Client: The target is a JAB domain-containing protein from Anaerovibrio, possibly a single domain of it: MTLFDNYGDIEERPKLKRINTYRLKMVKEATNLYSTNTVRCPADAADIMTKFYEEADREILSVILLNVKNKVIGINEVSVGSLTASVMHPREIFKCAILGNAAAIMLAHNHPSGDTSPSREDIEITKIIKDAGKLMDIPLIDHIIIGDNQYTSLKEHGYI

The starting design is a minibinder of 79 residues: MTPMEQIKQIIRDAIVNDDPLDVARIAELLARIFEESNDEEVKEKARATGSFARSLGDPDNPEFARLMALLNEVAEAEQ

Co-folded model of the target and the binder:
Amino acid sequence: MTLFDNYGDIEERPKLKRINTYRLKMVKEATNLYSTNTVRCPADAADIMTKFYEEADREILSVILLNVKNKVIGINEVSVGSLTASVMHPREIFKCAILGNAAAIMLAHNHPSGDTSPSREDIEITKIIKDAGKLMDIPLIDHIIIGDNQYTSLKEHGYI
Amino acid sequence: MTPMEQIKQIIRDAIVNDDPLDVARIAELLARIFEESNDEEVKEKARATGSFARSLGDPDNPEFARLMALLNEVAEAEQ
Repeated sequence: MTLFDNYGDIEERPKLKRINTYRLKMVKEATNLYSTNTVRCPADAADIMTKFYEEADREILSVILLNVKNKVIGINEVSVGSLTASVMHPREIFKCAILGNAAAIMLAHNHPSGDTSPSREDIEITKIIKDAGKLMDIPLIDHIIIGDNQYTSLKEHGYI
Repeated sequence: MTPMEQIKQIIRDAIVNDDPLDVARIAELLARIFEESNDEEVKEKARATGSFARSLGDPDNPEFARLMALLNEVAEAEQ
């Protein structure tokens, strides 16, 4: 027997007040298999993201969500097409990080041309997200550019 | 909670709930930082950031990014 055996008695209490219940969720789009789910160096992230972008025919900006042990807890695709500072998405980037309880993030995008040289816009977006990450206490660890059998880490090249 | 911690929470809540950013409350909290600080750098950054926040309605993406950068400057100055 529960404490509420007289369930109808609740409806007999006058002046009941409505209280809403909310639940915020990330919705998982897919689960895919990778050679590793832990990022110890830029090459680990590049291996994951090379697989992630294998069928991409356009530039895609992605956020890699990391926990305190550098395990990838999710990859979120943020935008498709050329990156510009005027098409900056701090709300979208940090929404998935907050809802996913990320301890840190990485950015990644591909260059369909295969060249991994960062554009000025790539550098500008990286600085914007780095600054926002400091404020939100979810630091940006690196930005990885994926090309044809190569990658560039903006952190390794001193841009972060 | 400090005024800056309250500002960060306002931003996190707006992001998570897809709500309009409460820029008026952010500006009010920046005025408190201005009034409570004895550091001239903190006061100037809080004043400038508060002026920008008061000029906003519902910020677009560039305005949101600029506000976050300015808030980070205030937080760094407070250290």

Where do the two meet?

Consultant: The site is mostly helical. Binder helix 1 lies against target F94, I98, L99 and M136, while binder helix 4 covers target P90, A132, L135 and M136. Polar contacts go to target H89, R91, K95, K134 and D137. Every structure and binding effect here comes from computation, not measurement.

Client: With the starting design as the parent, what does M68Q do?

Consultant: M68Q is predicted to impair binding severely. The methionine, on helix 4, nestles among target P90, A132, L135 and M136, whereas the mutant cannot be placed reliably on the target. Glutamine is similar in length, but its amide probably finds little in this nonpolar patch to make up for lost water.

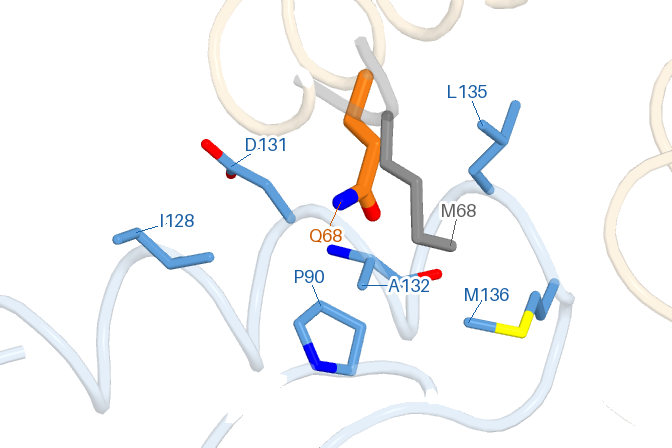
M68Q near target P90, A132, L135 and M136, with the old side chain gray, the new one orange and target residues blue. Dashes in these pictures mark polar contacts in a single prediction; some don't hold up in repeat predictions, and the text doesn't count them.

Client: How about N61Y, on the same helix?

Consultant: The N61Y mutant is a poorer predicted binder. Asparagine hydrogen-bonds to target H89; tyrosine instead spreads over target A85, H89, P90, I125 and I128. Packing shifts elsewhere, with some gains, but binder I11 and M68 both lose target M136. The ring may gain its surface at the expense of the overall fit.

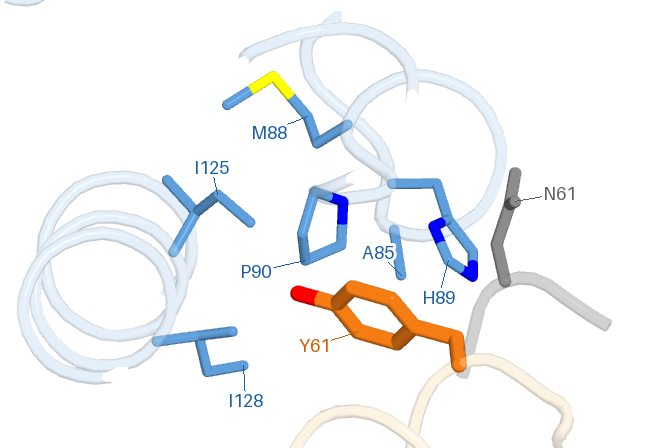
N61Y with target A85, H89, P90, I125 and I128.

Client: And the pair F64L+N72D?

Consultant: F64L+N72D is expected to be a much weaker binder. On the parent's helix 4, F64 rests against target R91, and N72 only grazes target D131, K134 and L135. The mutant has no trustworthy modelled complex. An aspartate could repel target D131, though this pair alone cannot separate the two replacements.

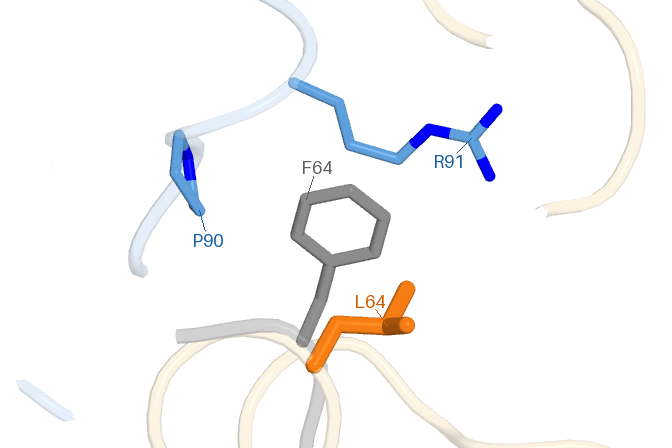
F64L beside target P90 and R91.

Client: What happens with L71H?

Consultant: L71H gives a far poorer predicted binder. This helix 4 leucine lies against target L135, and with histidine the binder's placement becomes uncertain. A flat, polar ring is presumably a poor substitute in a contact between two leucines.

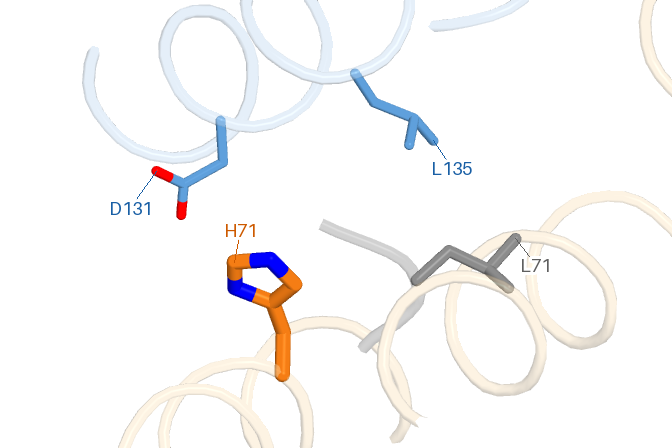
L71H beside target D131 and L135.

Client: Over on helix 1, what about A14F?

Consultant: A14F is predicted to impair binding greatly. Alanine hardly reaches target R91, while phenylalanine leans on it and adds a backbone hydrogen bond. However, two hydrogen bonds disappear, from binder D19 to target R91 and from binder N61 to target H89. The added bulk may push neighbouring contacts out of alignment.

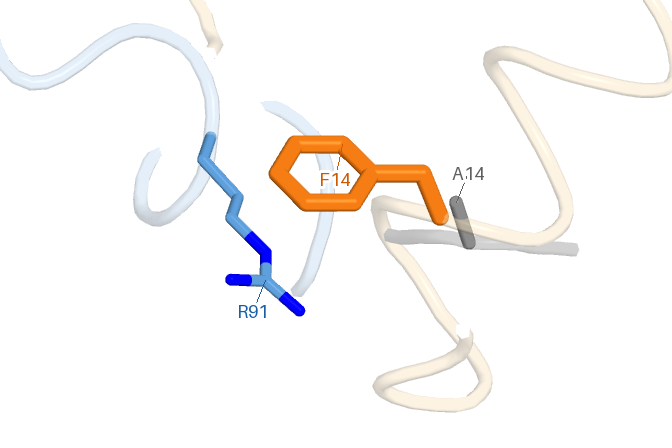
A14F next to target R91.

Client: What does F64L do by itself?

Consultant: F64L alone is predicted to improve binding, and this mutant becomes the parent. Leucine keeps the contact with target R91, which gains a salt bridge to binder D58. Binder N72 now hydrogen-bonds to the backbone of target D131 and L135, although binder N61 loses its bond to target H89. The smaller side chain may let helix 4 settle differently. This also points to N72D as the harmful part of the earlier pair.

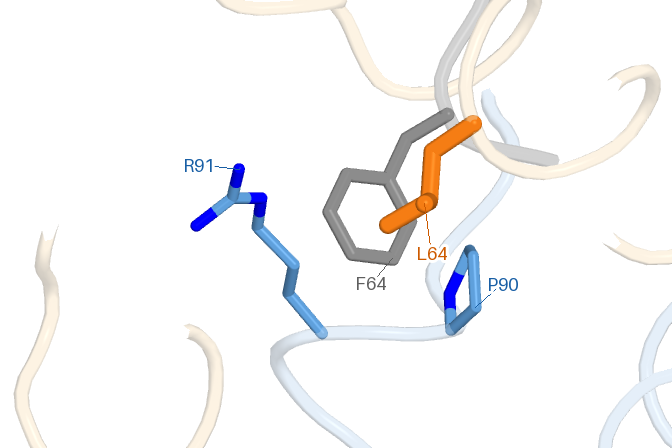
F64L with target P90 and R91.

Client: From that parent, how does D18E+A65H fare?

Consultant: D18E+A65H is a far poorer predicted binder. In the parent, loop residue D18 forms a salt bridge with target K95, and A65 on helix 4 just brushes target I128. No dependable arrangement emerges for the mutant. Glutamate keeps the charge but lengthens the reach, and histidine may crowd the interface; either could be responsible.

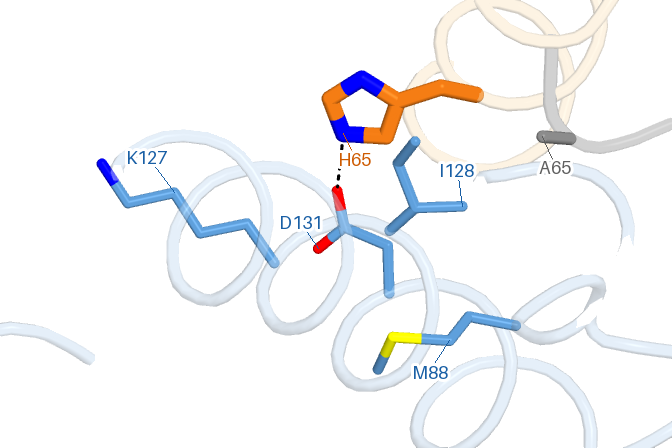
A65H among target M88, K127, I128 and D131.

Client: What about K8E+D58V?

Consultant: K8E+D58V is expected to be a much weaker binder. K8 on helix 1 touches target L135 and pairs with target D137, while loop residue D58 pairs with target R91. The mutant's position on the target is unresolved. Reversing one charge and removing the other would forfeit both salt bridges, but their separate costs are unknown.

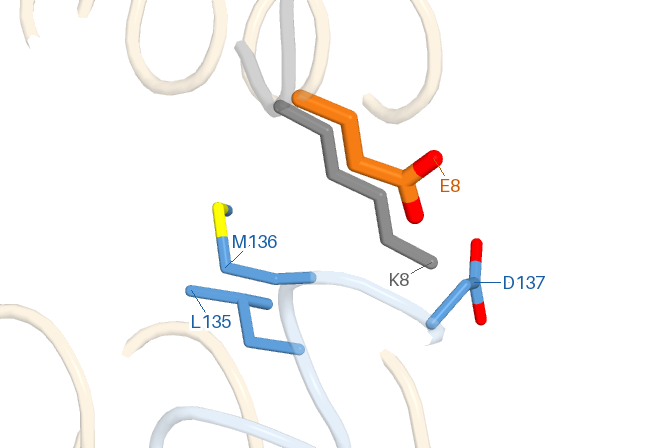
K8E near target L135, M136 and D137.

Client: And D58W as a single replacement?

Consultant: D58W is predicted to impair binding sharply. The aspartate's bridge to target R91 is one tryptophan cannot make, and no convincing complex remains. Lost charge, added bulk or both could explain it.

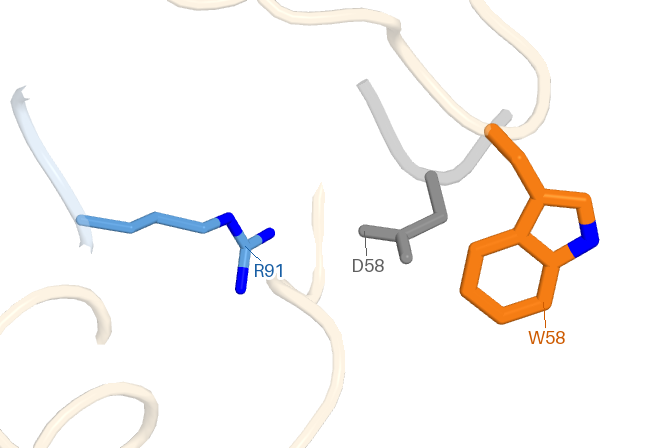
D58W beside target R91.

Client: Back on helix 4, what comes of A69Y+N72L?

Consultant: A69Y+N72L is a better predicted binder, so both replacements join F64L in the parent. Tyrosine lies against target D131, which alanine scarcely reaches. Leucine gives up asparagine's hydrogen bonds to the target backbone and sits across target D131, K134 and L135. Binder N61 regains its bond to target H89, while binder E76 eases off target K134. Broader packing along this target helix plausibly helps, though neither replacement can be credited alone.

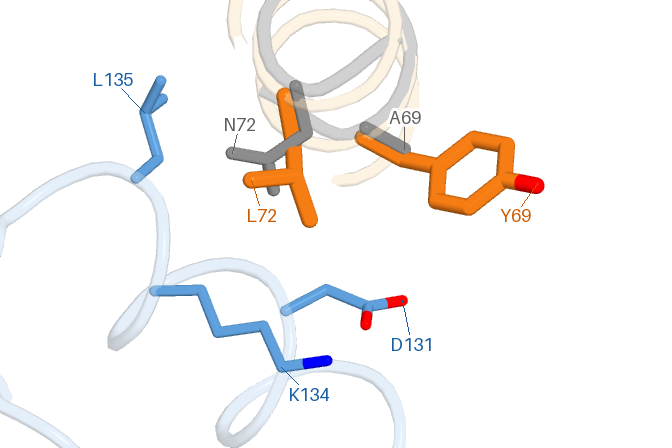
A69Y+N72L with target D131, K134 and L135.

Client: What does L71P do there?

Consultant: With L71P, the design is expected to be a far weaker binder. Leucine contacts target L135, and the mutant cannot be positioned with confidence. Proline has less nonpolar reach and lacks the backbone NH that a helix uses, so it may also distort helix 4.

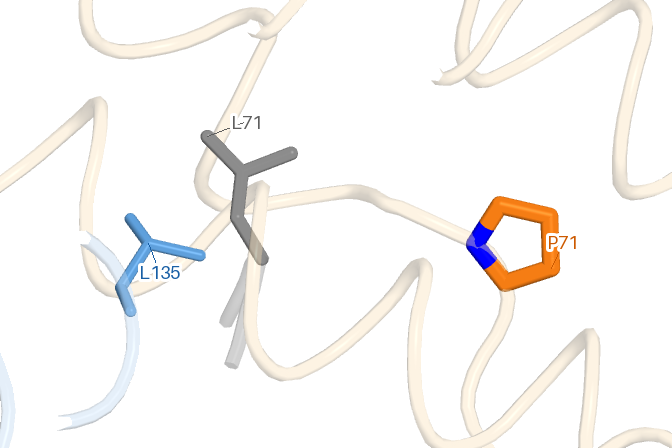
L71P next to target L135.

Client: And E76T, near the end of that helix?

Consultant: E76T leaves predicted binding essentially unchanged, and the parent keeps E76. The glutamate forms a salt bridge with target K134 in the starting design, but by now only skims it. Threonine makes no lasting contact, so there seems to be little to lose.

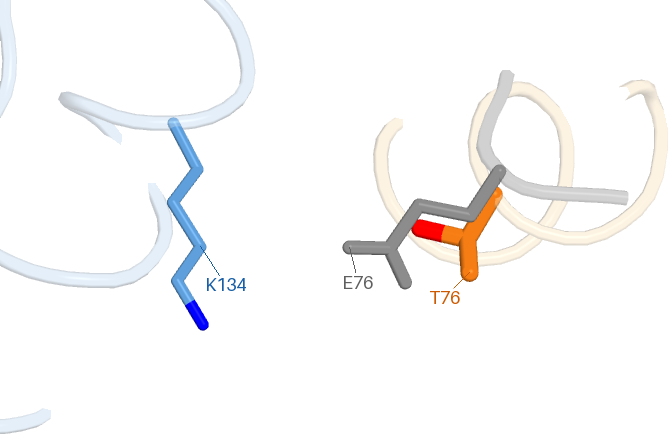
E76T near target K134.

Client: How about P20Q, in the loop after helix 1?

Consultant: P20Q is predicted neither to improve nor to impair binding, and is not carried forward. Proline has only a glancing contact with target R91, and glutamine finds no steady partner. The position appears peripheral.

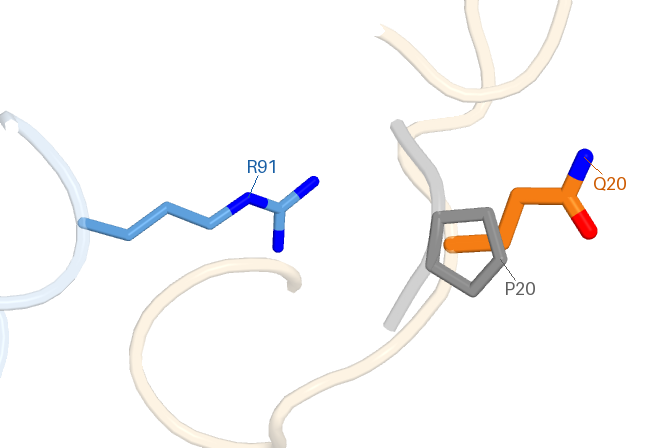
P20Q near target R91.

Client: What happens with M68L?

Consultant: M68L makes a much poorer predicted binder. Methionine still fits among target P90, A132, L135 and M136, but leucine yields no reliable binding geometry. Being nonpolar is evidently not enough. Taken with M68Q, this suggests a need for a side chain that is both hydrophobic and slender, flexible enough to follow the surface.

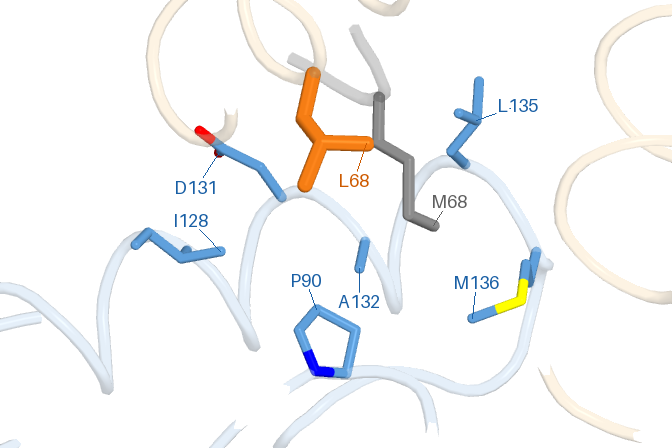
M68L among target P90, A132, L135 and M136.

Client: What if L64F restores the original residue?

Consultant: L64F is expected to be about as strong a binder as the parent, which keeps L64. Both side chains rest on target R91. Leucine's earlier advantage thus seems to depend on context, perhaps on binder positions 69 and 72; the contacts at 64 do not explain it.

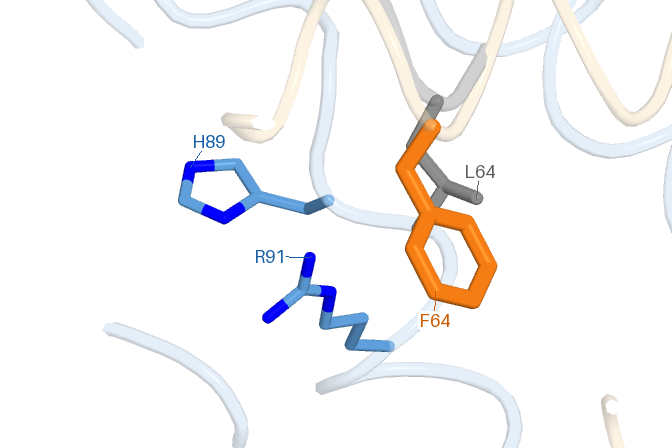
L64F with target H89 and R91.

Client: How does Y69K+L71S fare?

Consultant: Y69K+L71S is predicted to impair binding heavily. On the parent's helix 4, Y69 covers target D131 and L71 meets target L135; the mutant has no credible placement. Lysine could in principle pair with that aspartate, but serine is small and polar. Lost packing at 71 would fit the earlier mutants there, though the pair does not isolate it.

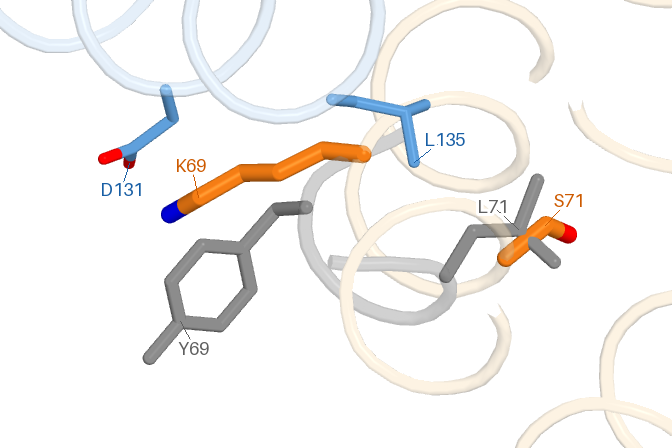
Y69K+L71S with target D131 and L135.

Client: And D19F?

Consultant: D19F makes no appreciable difference to predicted binding, so D19 stays. This loop residue has a backbone hydrogen bond to target R91, whereas phenylalanine makes only faint contact there. That bond looks dispensable in this parent.

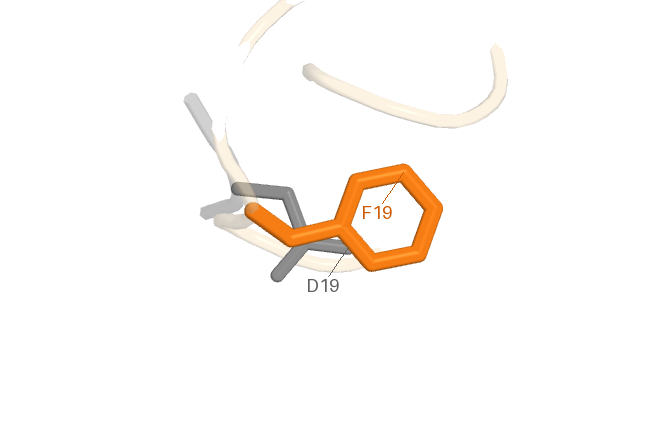
D19F, with no target residue close enough to be drawn.

Client: What about V16L+L71I?

Consultant: V16L+L71I is a comparable predicted binder, and the parent stands. On helix 1, valine touches target I98, and leucine extends to target L99 too. On helix 4, isoleucine preserves the contact with target L135. Elsewhere, binder D18 gains packing against target K95. Positions 16 and 71 both seem to accept a similar aliphatic residue, although opposing effects could cancel.

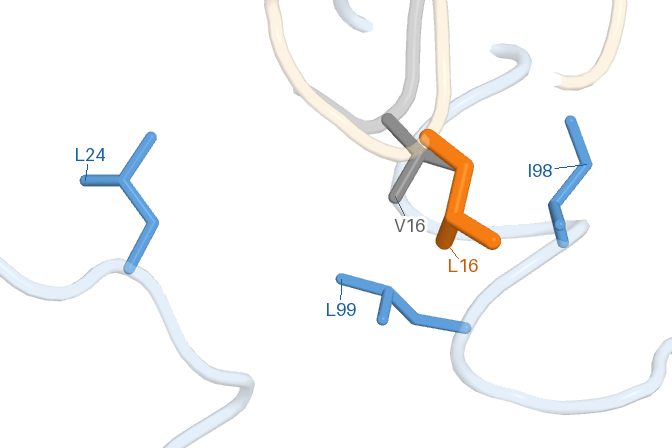
V16L with target L24, I98 and L99.

Client: Which design comes out best?

Consultant: The one carrying F64L+A69Y+N72L, a far better predicted binder than the start, with a confidently modelled interface: MTPMEQIKQIIRDAIVNDDPLDVARIAELLARIFEESNDEEVKEKARATGSFARSLGDPDNPELARLMYLLLEVAEAEQ

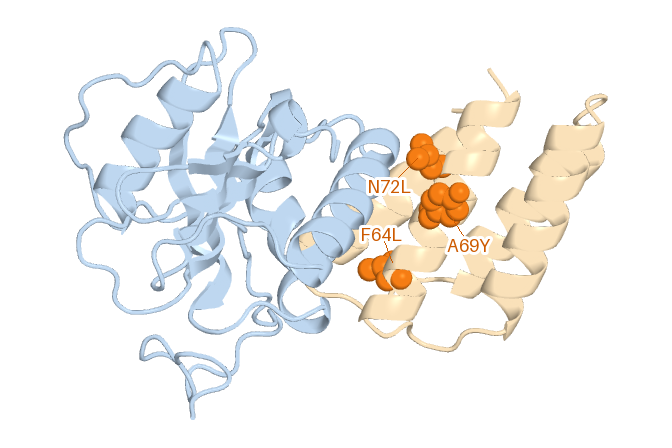
The final complex, target pale blue and binder pale orange, with the side chains of F64L+A69Y+N72L as orange spheres.

Client: So what does this target want from a binder?

Consultant: The predictions favor two well-fitted nonpolar faces. On binder helix 1, I11, I15 and V16 cover target M136, F94 and I98. On helix 4, they favor methionine at 68, an aliphatic residue at 71 against target L135, and Y69 with L72 along target D131, K134 and L135. Leucine or phenylalanine then serves at 64.

Around that core, they favor keeping binder K8 opposite target D137, D18 opposite target K95 and N61 at target H89, along with binder D58. Binder positions 19, 20 and 76 look more forgiving. The predictions argue against glutamine or leucine at 68, polar residues or proline at 71, aspartate at 72, and large aromatic rings at 14, 58 or 61, even where a ring adds contacts.